Designing a minibinder against an Acidocella surface antigen domain

The surface covered by this binder is made of strands, a helical stretch and loops near the target's N terminus, with many aromatic and aliphatic side chains among them. It belongs to a surface antigen domain-containing protein from Acidocella aminolytica. Every structure and outcome here is a model's prediction, and none has been checked by experiment.

The target sequence: MSGIPTGVMTSGDWSAFQAAAQKLLGEMPSTLGQHQDWKGPSGASGTLTIERIYEKDDMPCRTLGSVFNTKTNPGTYQYKLNMCRDSKGEWKILS

The starting binder, 86 residues long: QNFYSLDKKRKKLLKYVSSWELFFLAFLIDQVRKMPKEKRTKKTIKKFLREQLKNMGFKDPKKIEKIVDLLVEELEEEEGFEIIED

Backbone model:
Amino acid sequence: MSGIPTGVMTSGDWSAFQAAAQKLLGEMPSTLGQHQDWKGPSGASGTLTIERIYEKDDMPCRTLGSVFNTKTNPGTYQYKLNMCRDSKGEWKILS
Amino acid sequence: QNFYSLDKKRKKLLKYVSSWELFFLAFLIDQVRKMPKEKRTKKTIKKFLREQLKNMGFKDPKKIEKIVDLLVEELEEEEGFEIIED
Repeated sequence: MSGIPTGVMTSGDWSAFQAAAQKLLGEMPSTLGQHQDWKGPSGASGTLTIERIYEKDDMPCRTLGSVFNTKTNPGTYQYKLNMCRDSKGEWKILS
Repeated sequence: QNFYSLDKKRKKLLKYVSSWELFFLAFLIDQVRKMPKEKRTKKTIKKFLREQLKNMGFKDPKKIEKIVDLLVEELEEEEGFEIIED
């Protein structure tokens, strides 16, 4: 399967990422530059960093800088995740 | 560089997945964009996407196919990305 992507993140890796995001978002008070590392059981890893603290539509919001390091289709992937906490207290990724 | 690659299908996909799962799907689409151009058949792309959804824990084949179809539609509407005939 030359050049075809294979299992970049497993469900376990994904769970580790989500847990790290929830831990970082749950720490009070939030501060710019606060970060949380994570490592998945299948070798993916990353770092989440609070890059922005703001409010939208009366919801607390954060921009998280997310760096993913994977061992397949080599690469470091960078995303900015705009997240807000809804009225039920659940963090949602909006963009 | 950005999460927001599923803009046109976001509302439809959110009927089947959480916002967290939607980010995972956007991540998968980024992997498809790295696929060699000559390997980008609809059959190959769908096979990859089905496999990744199953690995993520989706079990209902009808739900999987609906999600896969929406993801392929997103790619088909993307400027600069071309799906070739099988």

The binder's second helix does most of the touching, laying Trp20, Phe23, Phe24 and Phe27 against the target. Each mutant carries two changes to the binder and is compared with the running best, initially this starting design.

What does p.Phe27Tyr/p.Pro36Ile do to binding? It greatly weakens predicted binding. Binder Phe27 rests against the target's Val8, Met9, Phe68, Tyr77 and Tyr79, whereas tyrosine meets only Trp14, perhaps because its hydroxyl suits that greasy patch poorly. In the following loop, isoleucine loses Pro36's contact with target Gly3. Binder Asp30 also gives up its hydrogen bond to target Tyr79.

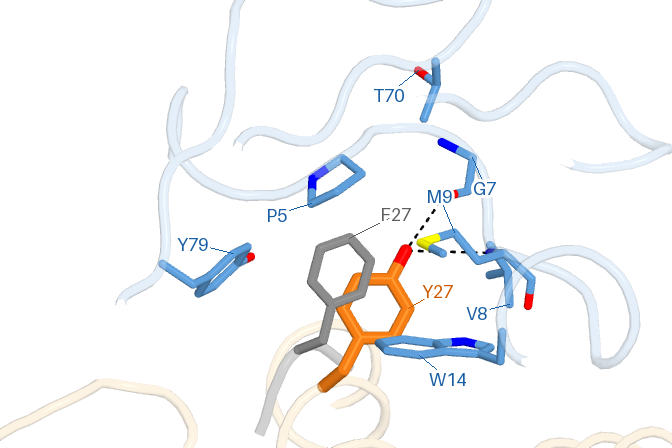
The p.Phe27Tyr site near target Val8, Met9, Trp14 and Tyr79, with the old side chain gray, the new one orange and target residues blue. In every panel, a dashed line is a polar contact in that particular model; only those that persist from model to model count as bonds in the text.

What's p.Phe27Glu/p.Pro36Arg likely to do to binding? Likely diminish it severely. The model cannot place this mutant with confidence, so there are no new contacts to read. Burying a charge where binder Phe27 sat is plausibly costly, though losing the rigid proline may matter too.

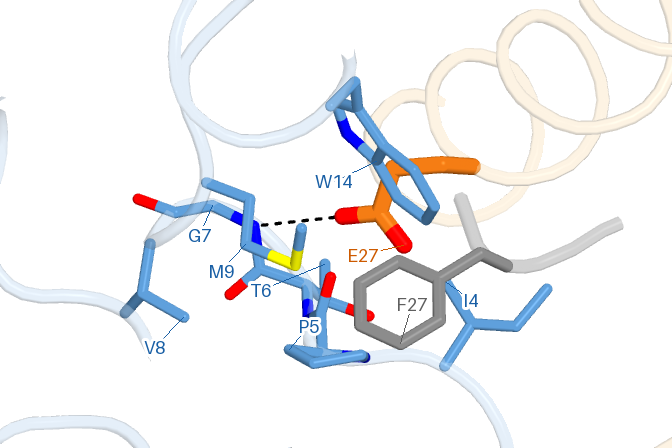
The p.Phe27Glu site near target Val8, Met9 and Trp14.

Would p.Phe23Arg/p.Val32Phe disrupt binding to the target? Yes, predicted binding is badly disrupted, and no reliable arrangement emerges. Binder Phe23 fills a pocket lined by the target's Trp14, Phe17, Phe68, Tyr79, Leu81 and Ile93, an unlikely home for charged arginine. Val32, on the same binder helix, has no lasting target contact, but a bulky replacement could disturb the fold.

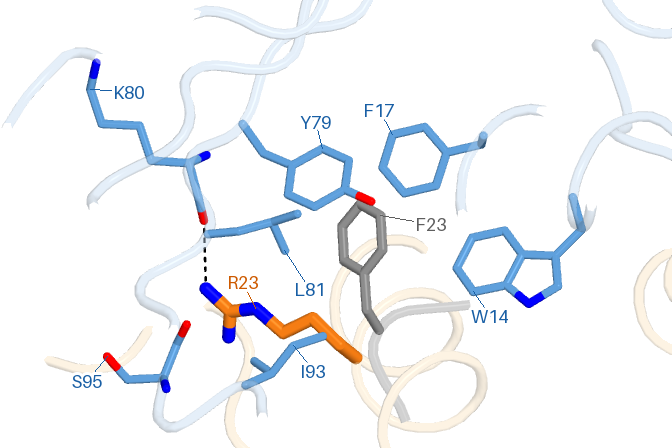
The p.Phe23Arg site among target Trp14, Phe17, Leu81 and Ile93.

Should p.Phe23Tyr/p.Lys34Arg be considered a gain-of-binding variant? No, it is predicted to lose binding. Tyrosine keeps most of the pocket and hydrogen bonds to target Ser66, but loses Phe68, while binder Phe27 slips off target Tyr79. Arginine leans on target Tyr77 just as lysine does. The new hydrogen bond may not repay the disturbed packing.

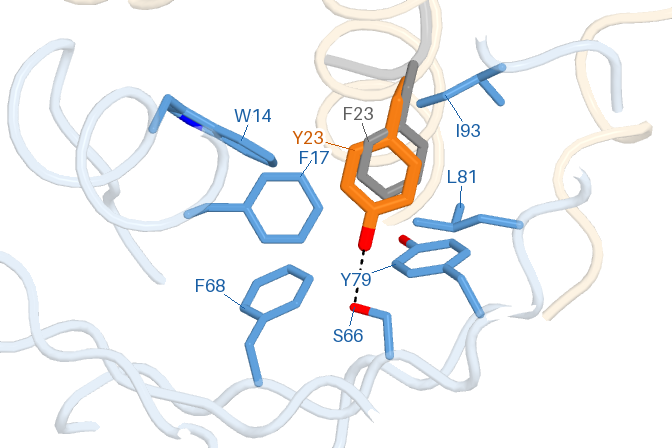
The p.Phe23Tyr site with target Ser66, Phe68 and Tyr79.

Is p.Phe3Ile/p.Arg10Thr tolerated without loss of affinity? Yes, with computed affinity about unchanged. In the binder's opening loop, isoleucine keeps Phe3's contact with target Ile93 but drops Ser95. In the first helix, Arg10 only grazes target Leu94, so threonine has little to lose. Binder Asn55 gains a backbone hydrogen bond to target Ser11. The starting design remains the running best.

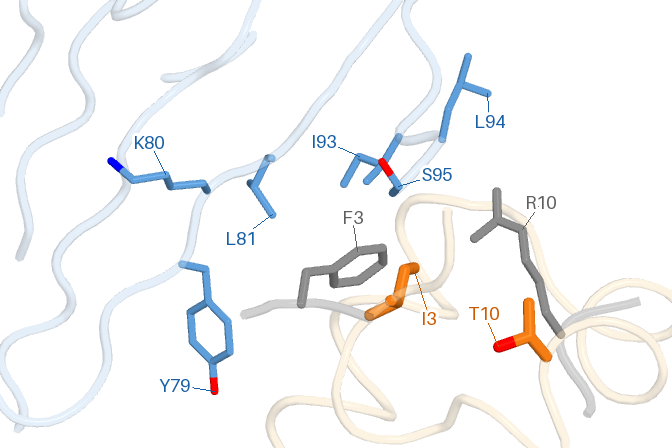
The p.Phe3Ile/p.Arg10Thr sites beside target Ile93, Leu94 and Ser95.

What happens to affinity when p.Gln1Ser/p.Thr44Trp is introduced? Predicted affinity holds steady. Binder position 1 only brushes the target either way. On the third helix, tryptophan settles against target Ile4, which threonine hardly reaches, and binder Phe48 joins it. This extra packing at the edge brings no clear benefit and is not kept.

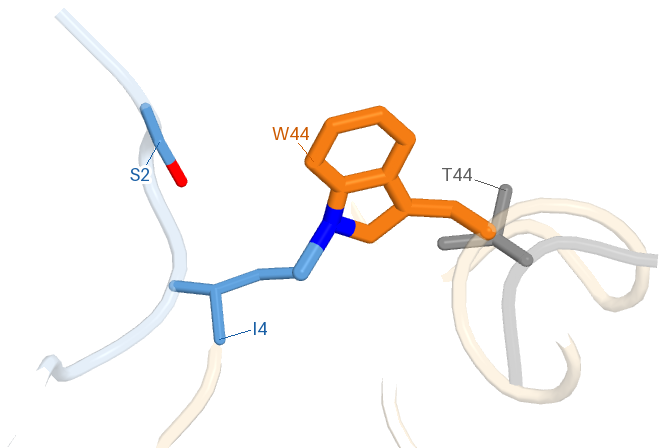
The p.Thr44Trp site beside target Ser2 and Ile4.

What does p.Phe24Gln/p.Phe27Val do to binding? It strengthens predicted binding. Glutamine lies against target Trp14 as Phe24 does, while valine trades Phe27's broad patch for the target's Trp14 and Tyr79. A compact, nonpolar side chain at 27 may let the helix seat better, which would fit the poor results with tyrosine and glutamate, but neither change is tested alone. This mutant becomes the running best.

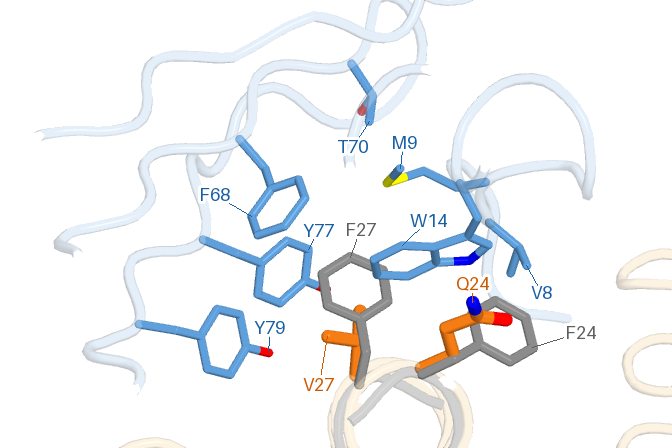
The p.Phe24Gln/p.Phe27Val sites near target Trp14, Tyr77 and Tyr79.

What's p.Phe23Tyr/p.Gln52Glu likely to do to binding? Likely diminish it sharply. Tyrosine now loses the target's Phe68, Tyr79 and Ile93. Binder Ser19 lets go of target Ile93, and binder Trp20 of target Ala21. On the third helix, glutamate swaps Gln52's packing against target Val8 for hydrogen bonds to the backbone of Gly7 and Val8. Again, the pocket seems to take a hydroxyl badly.

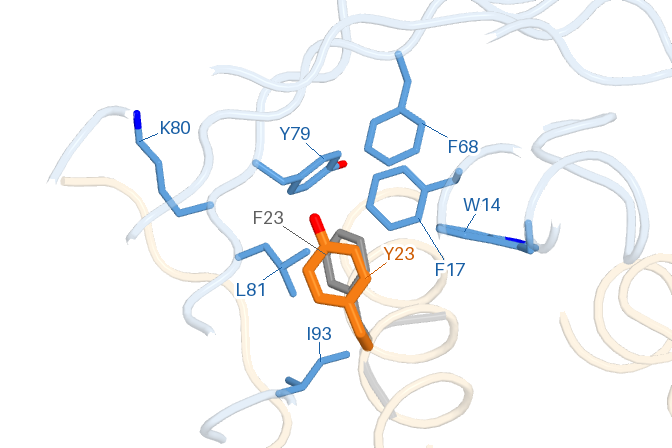
The p.Phe23Tyr site among target Trp14, Phe17, Phe68 and Leu81.

Would p.Phe23Leu/p.Gln24Phe disrupt binding to the target? Yes, modelled binding is weaker. Leucine touches the same pocket residues as binder Phe23, and the restored Phe24 still meets target Trp14. Binder Asn55 loses its backbone bond to target Ser11, but new packing appears elsewhere, so the contacts offer no clear explanation. Leucine may fill the pocket less fully, or glutamine may be preferable at 24.

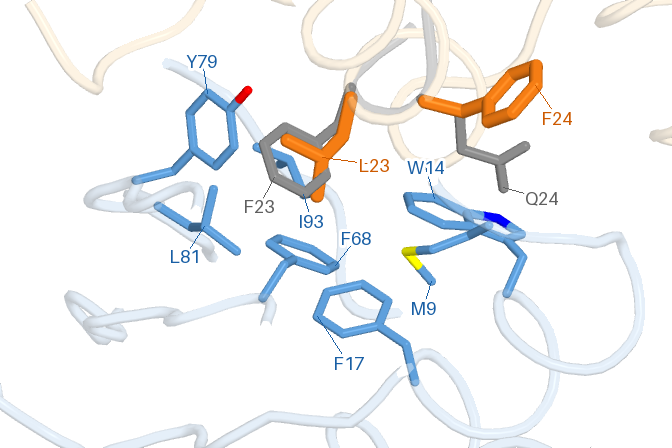
The p.Phe23Leu/p.Gln24Phe sites with target Trp14, Phe17 and Tyr79.

Should p.Gln31Asn/p.Phe48Glu be considered a gain-of-binding variant? No, the prediction is neutral. On the binder's second helix, the shorter asparagine exchanges packing against target Pro5, Val8 and Tyr77 for a hydrogen bond to Tyr77. Glutamate keeps Phe48's contact with target Ile4 but loses Pro5. This rim appears forgiving, and the running best stands.

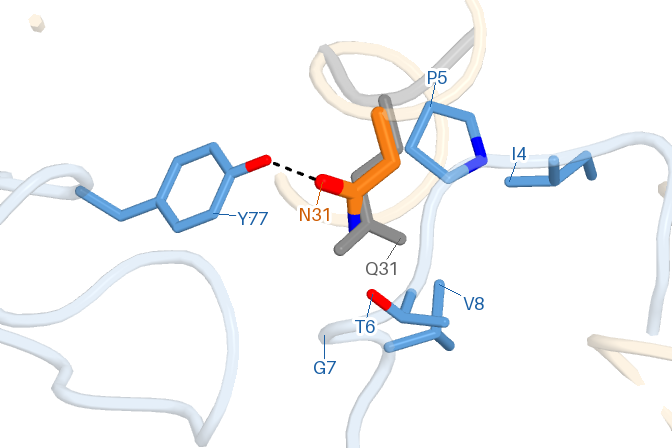
The p.Gln31Asn site near target Pro5, Val8 and Tyr77.

Is p.Arg10Pro/p.Lys34Phe tolerated without loss of affinity? No, predicted affinity drops steeply. In the running best, binder Arg10 hydrogen bonds to the backbone of target Leu94, and binder Lys34 both bonds to and lies along target Tyr77. Proline loses the first contact and may break its helix. Phenylalanine cannot make lysine's hydrogen bond and scarcely reaches Tyr77. Either could be responsible.

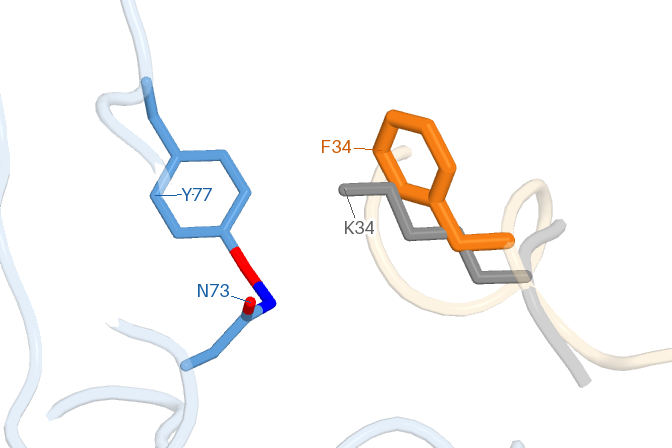
The p.Lys34Phe site near target Asn73 and Tyr77.

What happens to affinity when p.Trp20Asn/p.Phe23Leu is introduced? Computed affinity falls a long way, and the binder's placement becomes uncertain. Binder Trp20 spans the target's Phe17, Gln18, Ala21, Gln22, Met83, Trp91 and Ile93, and hydrogen bonds to the Trp91 backbone. Small, polar asparagine could hardly cover that surface, and shrinking the neighboring Phe23 probably compounds the loss.

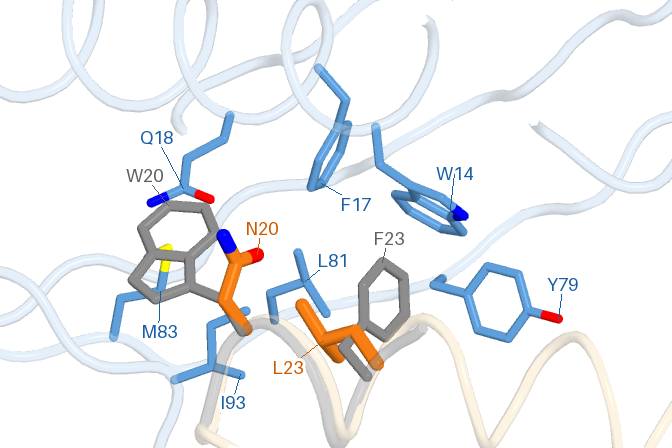
The p.Trp20Asn/p.Phe23Leu mutant laid onto the earlier design's pose, near target Trp14, Phe17 and Met83.

What does p.Trp20His/p.Met56Trp do to binding? It drastically weakens predicted binding, leaving no trustworthy complex. Histidine has a ring and can donate a hydrogen bond, but offers much less nonpolar surface than binder Trp20. On the third helix, Met56 only skims the target's Met9, Ser11 and Trp14, and tryptophan there might add crowding.

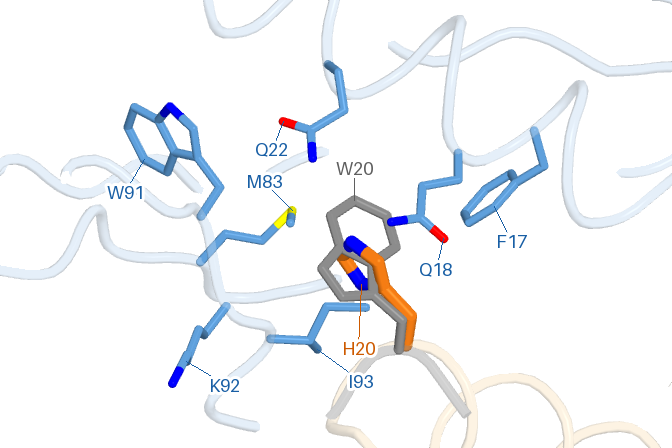
The p.Trp20His change laid onto the earlier design's pose, near target Phe17, Met83 and Trp91.

What's p.Gln1Asn/p.Met56Gln likely to do to binding? Likely enhance it. Glutamine turns Met56's glancing touch into steady packing against target Trp14, and binder Gln31 gains a hydrogen bond to target Tyr77. Binder position 1 has no lasting target contact before or after, so Gln56 is the likelier contributor, though it is not isolated. Both changes join the running best.

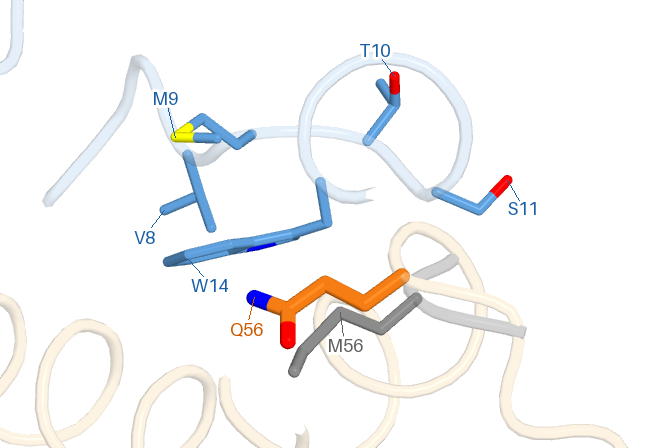
The p.Met56Gln site beside target Met9, Ser11 and Trp14.

Would p.Lys12Glu/p.Lys34Arg disrupt binding to the target? No, predicted binding looks undisturbed, and the running best stays. The charge reversal at 12, on the binder's first helix, involves no steady target contact. Arginine, long and positive like lysine, preserves both the packing and the hydrogen bond with target Tyr77. That suggests tyrosine at 23 was the trouble in the earlier p.Phe23Tyr/p.Lys34Arg mutant, albeit on a different background.

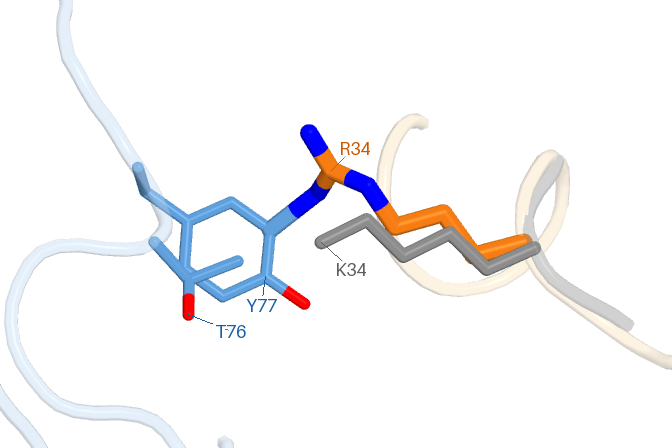
The p.Lys34Arg site beside target Thr76 and Tyr77.

Should p.Lys34Arg/p.Gln52Asn be considered a gain-of-binding variant? No, modelled binding is about the same, and neither change is kept. Here arginine rests on target Tyr77 without the hydrogen bond, and the shorter asparagine only brushes target Thr6, Gly7 and Val8. Neither that bond nor binder Gln52's packing on Val8 appears essential.

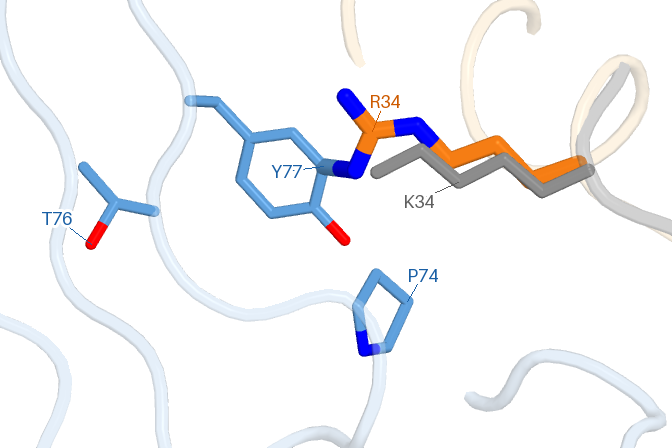
The p.Lys34Arg site near target Pro74, Thr76 and Tyr77.

Is p.Phe3Gly/p.Trp20Tyr tolerated without loss of affinity? No, predicted affinity declines. Tyrosine keeps much of binder Trp20's footprint but loses target Gln22 and Trp91, including the backbone hydrogen bond. Glycine removes binder Phe3's packing, which by now involves target Thr63, Lys80 and Asn82. The loss is milder than in the asparagine and histidine mutants, consistent with a need for a large ring at 20, although the partner changes differ.

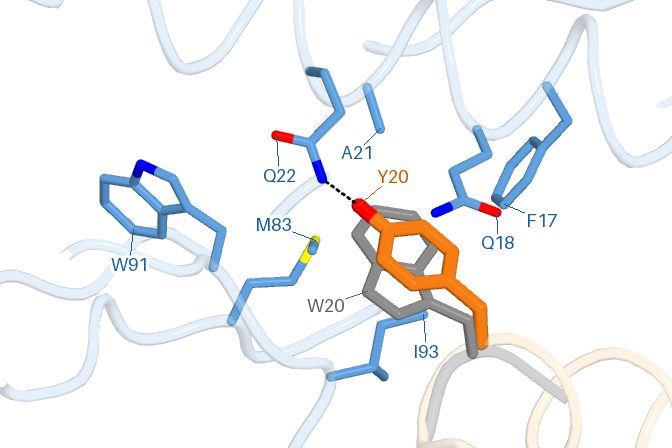
The p.Trp20Tyr site among target Phe17, Gln22, Met83 and Trp91.

The best design overall carries p.Gln1Asn/p.Phe24Gln/p.Phe27Val/p.Met56Gln. It is predicted to bind far better than the starting design, with a confidently modelled interface.

Its sequence: NNFYSLDKKRKKLLKYVSSWELFQLAVLIDQVRKMPKEKRTKKTIKKFLREQLKNQGFKDPKKIEKIVDLLVEELEEEEGFEIIED

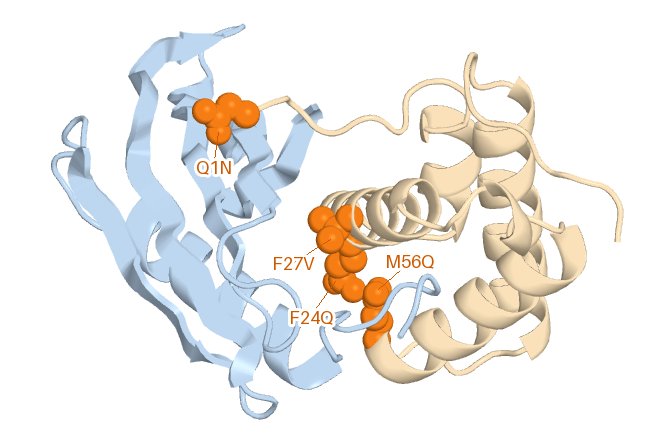
The whole final complex, with the target pale blue, the binder pale orange and side chains that differ from the start as orange spheres.

The predictions favor two aromatic anchors on the binder's second helix: tryptophan at 20, reaching from target Phe17 to the Trp91 backbone, and phenylalanine at 23, in the pocket beside target Trp14, Phe68 and Leu81. Every mutant that replaces either fares worse, though always alongside a second change. Around target Trp14, they favor compact valine at binder position 27 and glutamines at 24 and 56. Nearby, binder Asp30 hydrogen bonds to target Tyr79, and either lysine or arginine at 34 suits target Tyr77. Binder positions 1, 12, 31, 44 and 48 look more flexible in what they accept. The predictions argue against smaller or more polar anchors, tyrosine or glutamate at 27, and the pairing of proline at 10 with phenylalanine at 34.